User: My target is RNA polymerase subunit sigma-70 from the Terrabacteria group: MTYDDVLLLLEAPGLALRDLAAATERYERAFTRVAGGAIRYDKENVQGGGGDPDMPLIMVAQRSIELDEAQRAYTVAVEAAEHAIGILPDWRKQFVLASRYVDTPALTWPQIAEALGLSLRQTYRMKNNAINDICKMTDGRVLAAVS
My starting minibinder: MSEEIEAAARTVIEELEKILEVAEELKAKGSKDKERKRELYDKSEALYESMAKAMKGPLLREIRKLFGRILLALAA
How does it sit?

Model: On the binder's second helix, E45, Y48 and E49 gather around target W91, and Y41 hydrogen-bonds to target R92. Loop residue K56 hydrogen-bonds to target H83. On the third helix, R61, R64 and K65 meet target E82 and D103, F67 lies against target W91 and F95, and L71, L72 and A75 cover the target's Q111 to A115 stretch. All structures and outcomes here come from modelling, not experiment.

User: The first step swaps a binder residue, K65E. Is it worth synthesizing for tighter binding?

Model: No, it is predicted to bind far worse. K65 rests against target D103 and hydrogen-bonds to the T104 backbone, whereas glutamate only grazes T104 and is probably repelled by D103. Binder R61 also loses its packing on target E82.

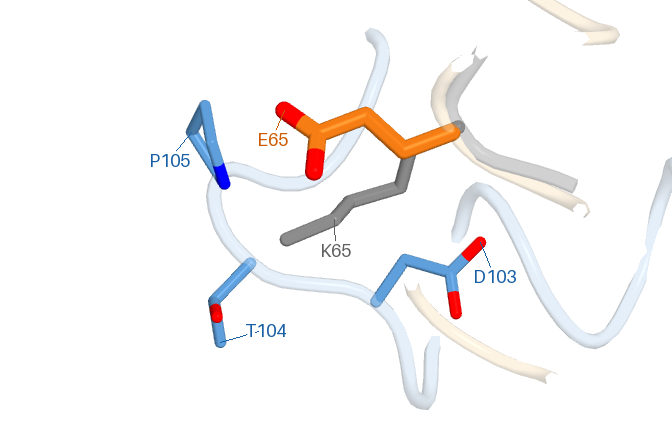
K65E near target D103, T104 and P105, with the old side chain gray, the new one orange and target residues blue. Each close-up shows one of several predicted models, with close polar atoms joined by dashes; only those that persist from model to model count as bonds in the text.

User: Is K56I a gain or a loss?

Model: A predicted gain, so it becomes the parent sequence. The loop trades its hydrogen bond to target H83 for light contact with E82, H83 and G86, and binder R64 loses its salt bridge to E82. These contacts don't explain the improvement.

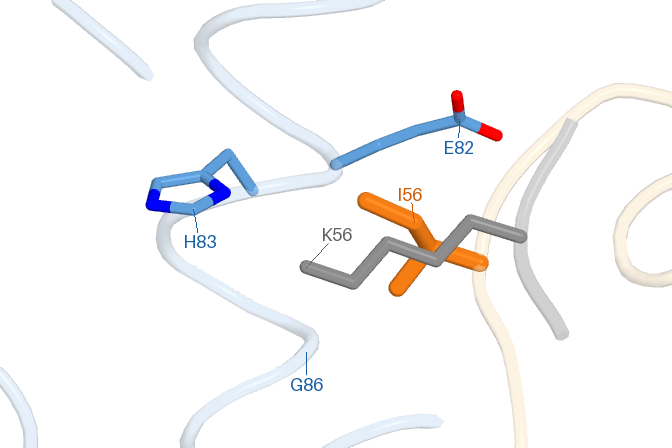
K56I near target E82, H83 and G86.

User: Is E49I with A52Q an upgrade over the parent sequence?

Model: No, a large predicted downgrade. I49 still leans on target W91, Q52 presses on W91 and Q94 where alanine only brushed Q94, and binder R64 regains target E82. Crowding is possible, but neither swap can be singled out.

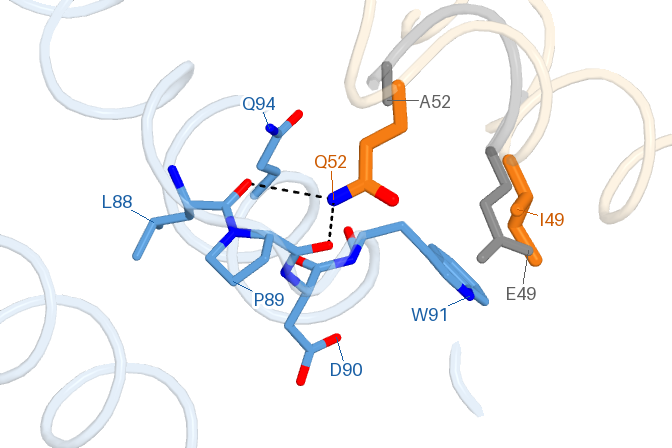
E49I and A52Q near target W91 and Q94.

User: Is Y48L with R61K worth making?

Model: No, predicted binding is far worse, with no reliable placement on the target. The swaps remove an aromatic ring from target W91 and the arginine that touches target V78 and pairs with E82. Either could matter.

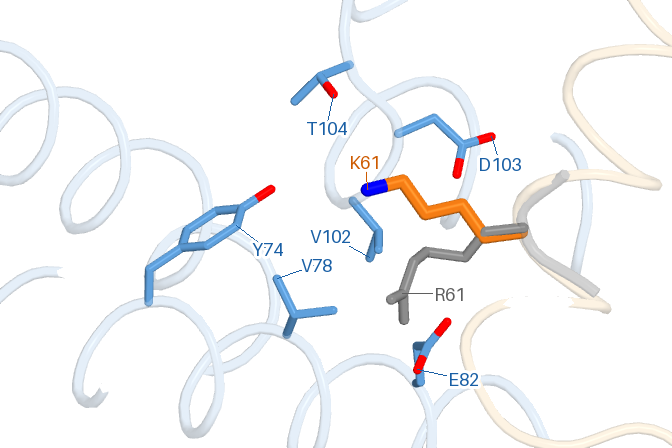
R61K overlaid on the parent's pose, near target V78, E82 and D103.

User: Does A7K help or hurt?

Model: Seemingly neither; it is a predicted wash. In the binder's first helix, neither residue keeps steady contact with the target.

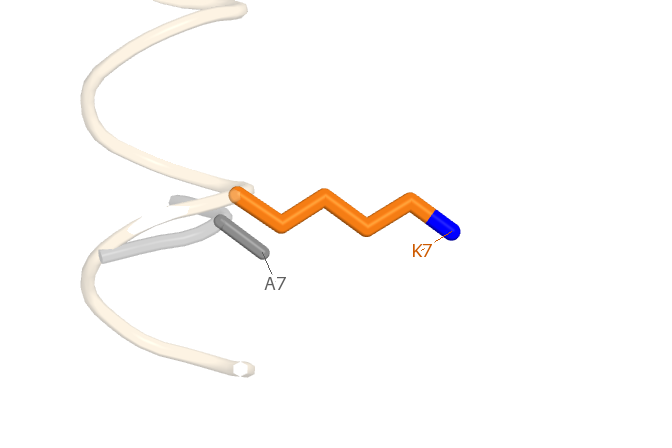
A7K, with no target residue close enough to draw.

User: Would L72F be an upgrade?

Model: No, a predicted downgrade. Phenylalanine keeps leucine's contacts with target Q111, E114 and A115 and adds L107, but binder A75 leaves target E114 and binder R61 leaves target V78. The bulkier ring may shift the helix.

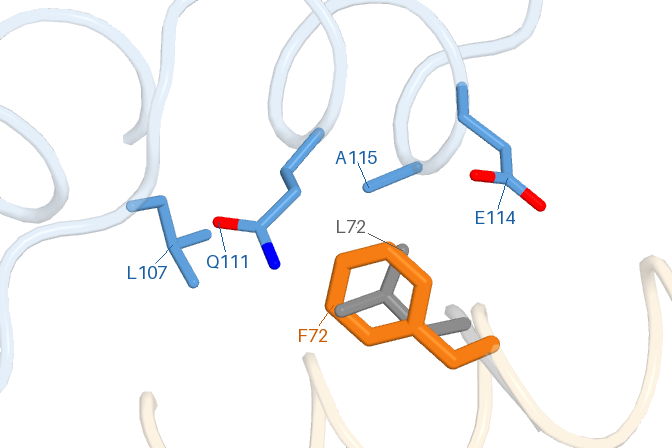
L72F near target L107, Q111, E114 and A115.

User: Should I synthesize A52E?

Model: No, it is expected to bind far worse, although glutamate packs against and hydrogen-bonds to target Q94, and binder R64 regains target E82. As with Q52, a long side chain may fit poorly here.

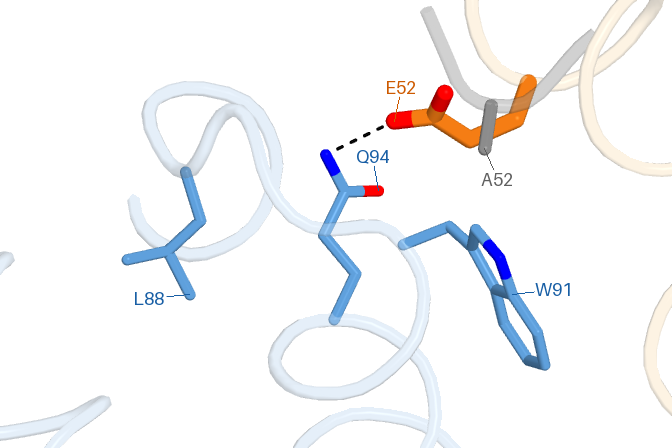
A52E near target L88, W91 and Q94.

User: Is the E49D step a gain or a loss?

Model: A predicted gain, and it joins K56I in the parent sequence. Both acids lie against target W91. The shorter one may settle more easily there, though the contacts show no difference.

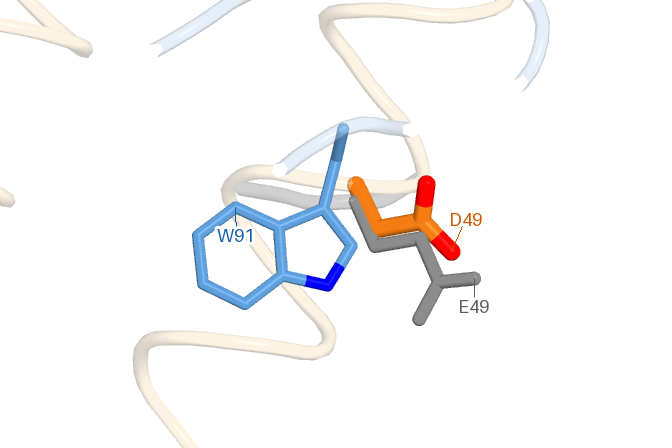
E49D beside target W91.

User: Does L72S with A75Q improve on the parent sequence?

Model: No, the models make it a downgrade. Q75 keeps target E114 and adds a hydrogen bond to the A115 backbone, but S72 loses Q111 and only skims E114 and A115. Lost hydrophobic packing may outweigh the new bond, though the swaps aren't separated.

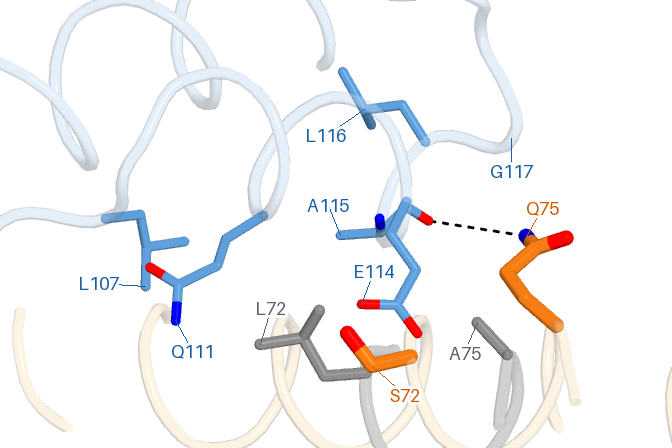
L72S and A75Q near target Q111, E114 and A115.

User: Is D49R worth synthesizing?

Model: No, predicted binding is worse. Arginine still rests on target W91, so contacts alone don't explain it. Its length or positive charge may suit this spot less well.

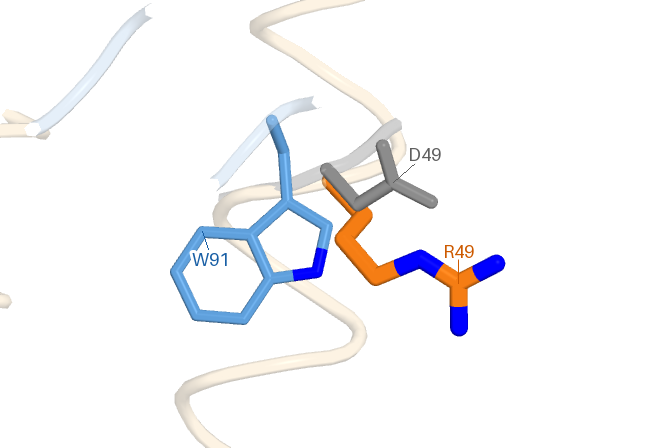
D49R beside target W91.

User: Is A52S with A54I a gain or a loss?

Model: A predicted gain, and both enter the parent sequence. Serine stays small, lightly touching target W91 as well as Q94, while position 54 has no steady target contact before or after. Isoleucine might support the binder's fold, but the credit can't be divided.

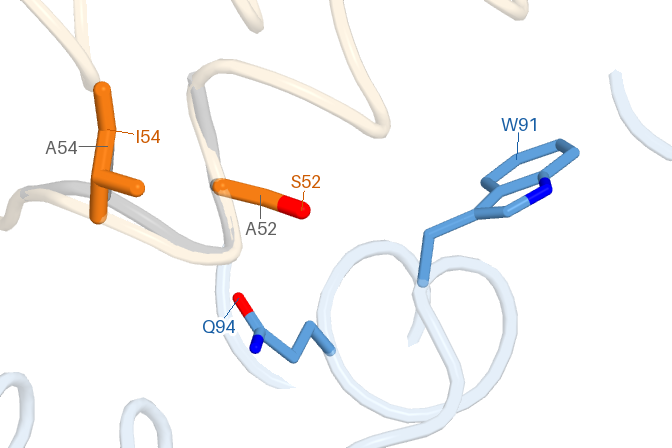
A52S and A54I, with target W91 and Q94.

User: Is I56Q with R64Y an upgrade?

Model: No, a large predicted downgrade, without a trustworthy pose. In the parent sequence, I56 now packs against target E82 and H83, while R64 lies across target F95 and A98 and salt-bridges D103. Tyrosine cannot supply that charge, though the loop swap may contribute too.

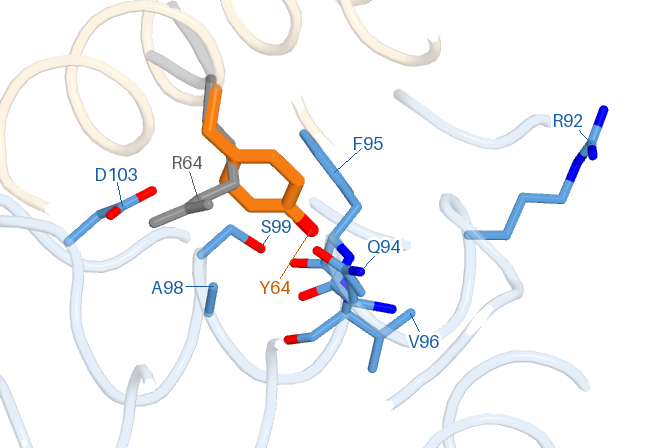
R64Y overlaid on the parent's pose, near target F95, A98 and D103.

User: Is R64E with F67W worth making?

Model: No, it is predicted to bind far worse and finds no dependable pose. Glutamate would face target D103 with like charge, and tryptophan may overfill F67's place against target W91 and F95.

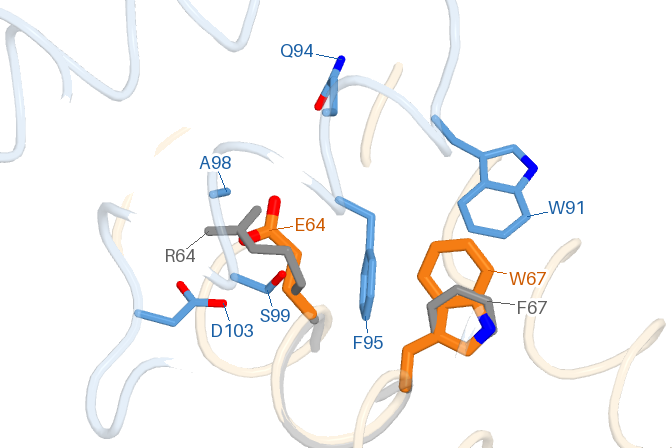
R64E and F67W overlaid on the parent's pose, near target W91, F95 and D103.

User: And R64F with F67L, gain or loss?

Model: A large predicted loss, again with uncertain placement. Phenylalanine cannot salt-bridge target D103, and leucine offers target W91 and F95 no aromatic ring. Losing R64 is common to these three steps, but it never changes alone.

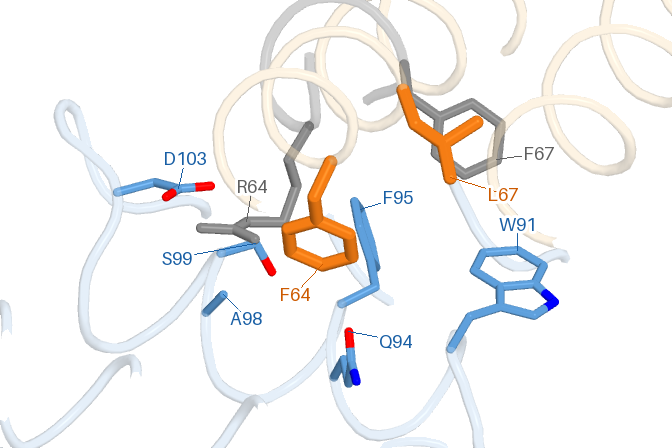
R64F and F67L near target W91, F95 and D103.

User: Is L72F an upgrade on the current parent sequence?

Model: No, it remains a predicted downgrade. The ring again reaches target L107 while binder A75 loses target E114, and this time binder R61 loses packing on target E82. Extra bulk seems to disturb contacts elsewhere.

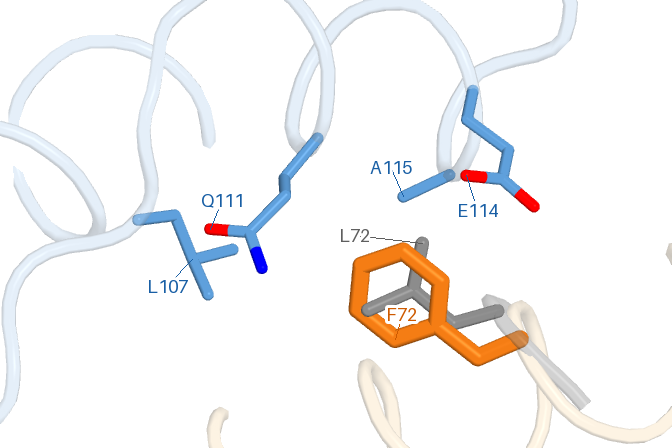
L72F near target L107, Q111, E114 and A115.

User: Is A7K worth synthesizing now?

Model: Probably not; predicted binding is about the same. Position 7 still makes no lasting target contact.

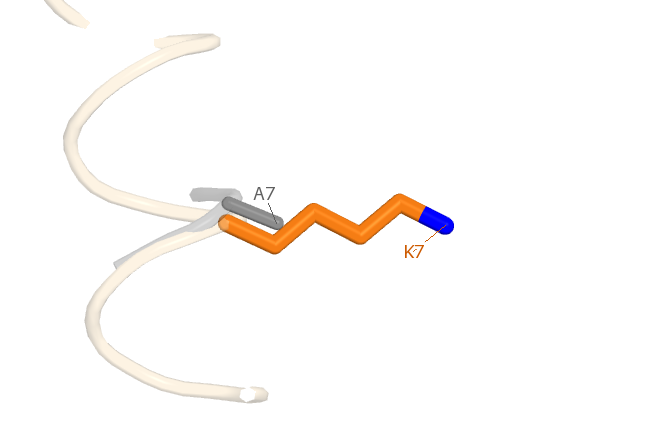
A7K, with no target residue in drawing range.

User: Is R61K alone a gain or a loss?

Model: A large predicted loss, despite the conserved charge. Arginine packs on and salt-bridges target E82, whereas lysine lies against target D103. Binder R64 picks up E82, and binder I56 loses it. Arginine's reach and broad charged tip probably matter.

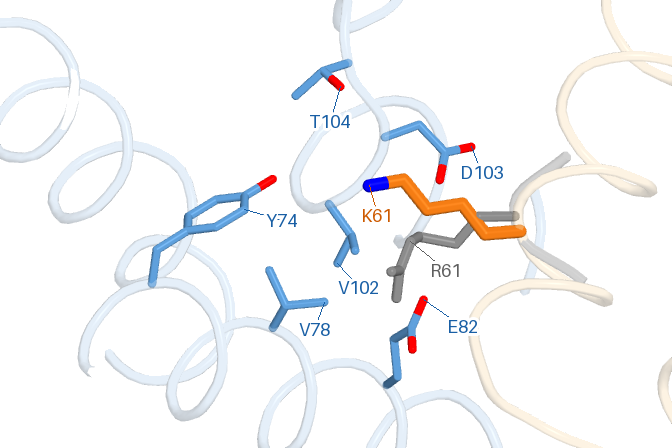
R61K near target V78, E82 and D103.

User: Is L71M an upgrade?

Model: No, a predicted sideways move, so L71 stays. Both hydrophobic side chains rest on target A115. Binder Y48 gains contact with target F95 while binder E45 loses its hydrogen bond to target W91, perhaps an even trade.

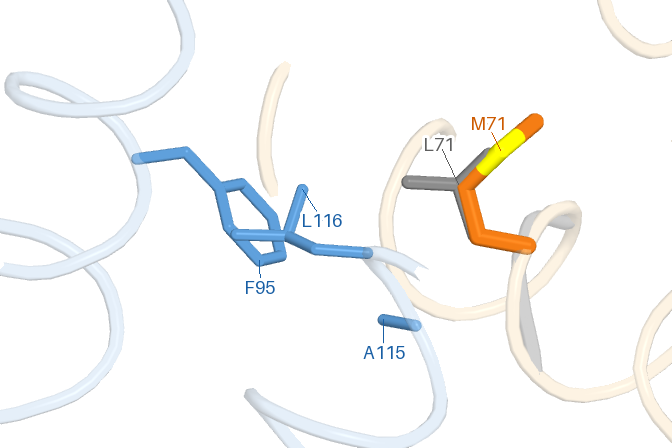
L71M near target F95, A115 and L116.

User: Which design comes out best, and what does this target want?

Model: The best carries E49D, A52S, A54I and K56I: MSEEIEAAARTVIEELEKILEVAEELKAKGSKDKERKRELYDKSEALYDSMSKIMIGPLLREIRKLFGRILLALAA

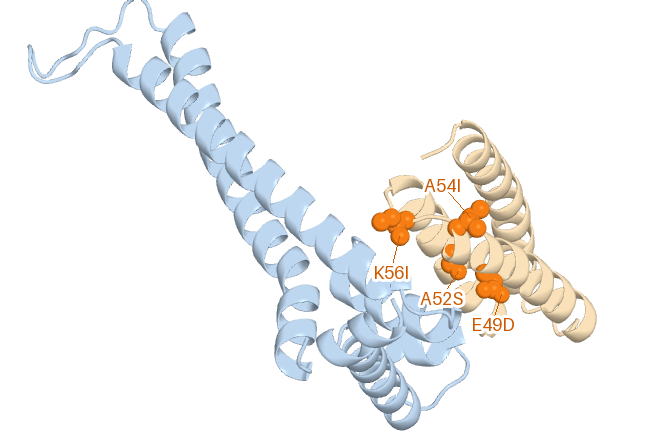
The final complex, with the target pale blue, the binder pale orange and changed side chains as orange spheres.

It is predicted to bind far better than the start, with a confidently modelled interface.

The predictions favor positive binder residues along the target's acidic patch: R61 at E82, and R64 and K65 at D103. Around target W91, they favor binder E45, Y48 and F67, with F67 also covering F95, although the aromatics are only ever swapped alongside other residues. Nearby, they prefer a short acid at binder position 49 and a small residue at 52. Isoleucine suits the binder's loop at 56, against target E82 and H83. Near target A115, binder position 71 takes leucine or methionine, while 72 does best with leucine, alongside A75 on target E114.

They disfavor lysine at 61, glutamate at 65, arginine at 49, long side chains at 52, phenylalanine at 72 and the paired swaps that remove R64. An added contact or hydrogen bond does not by itself mean better predicted binding.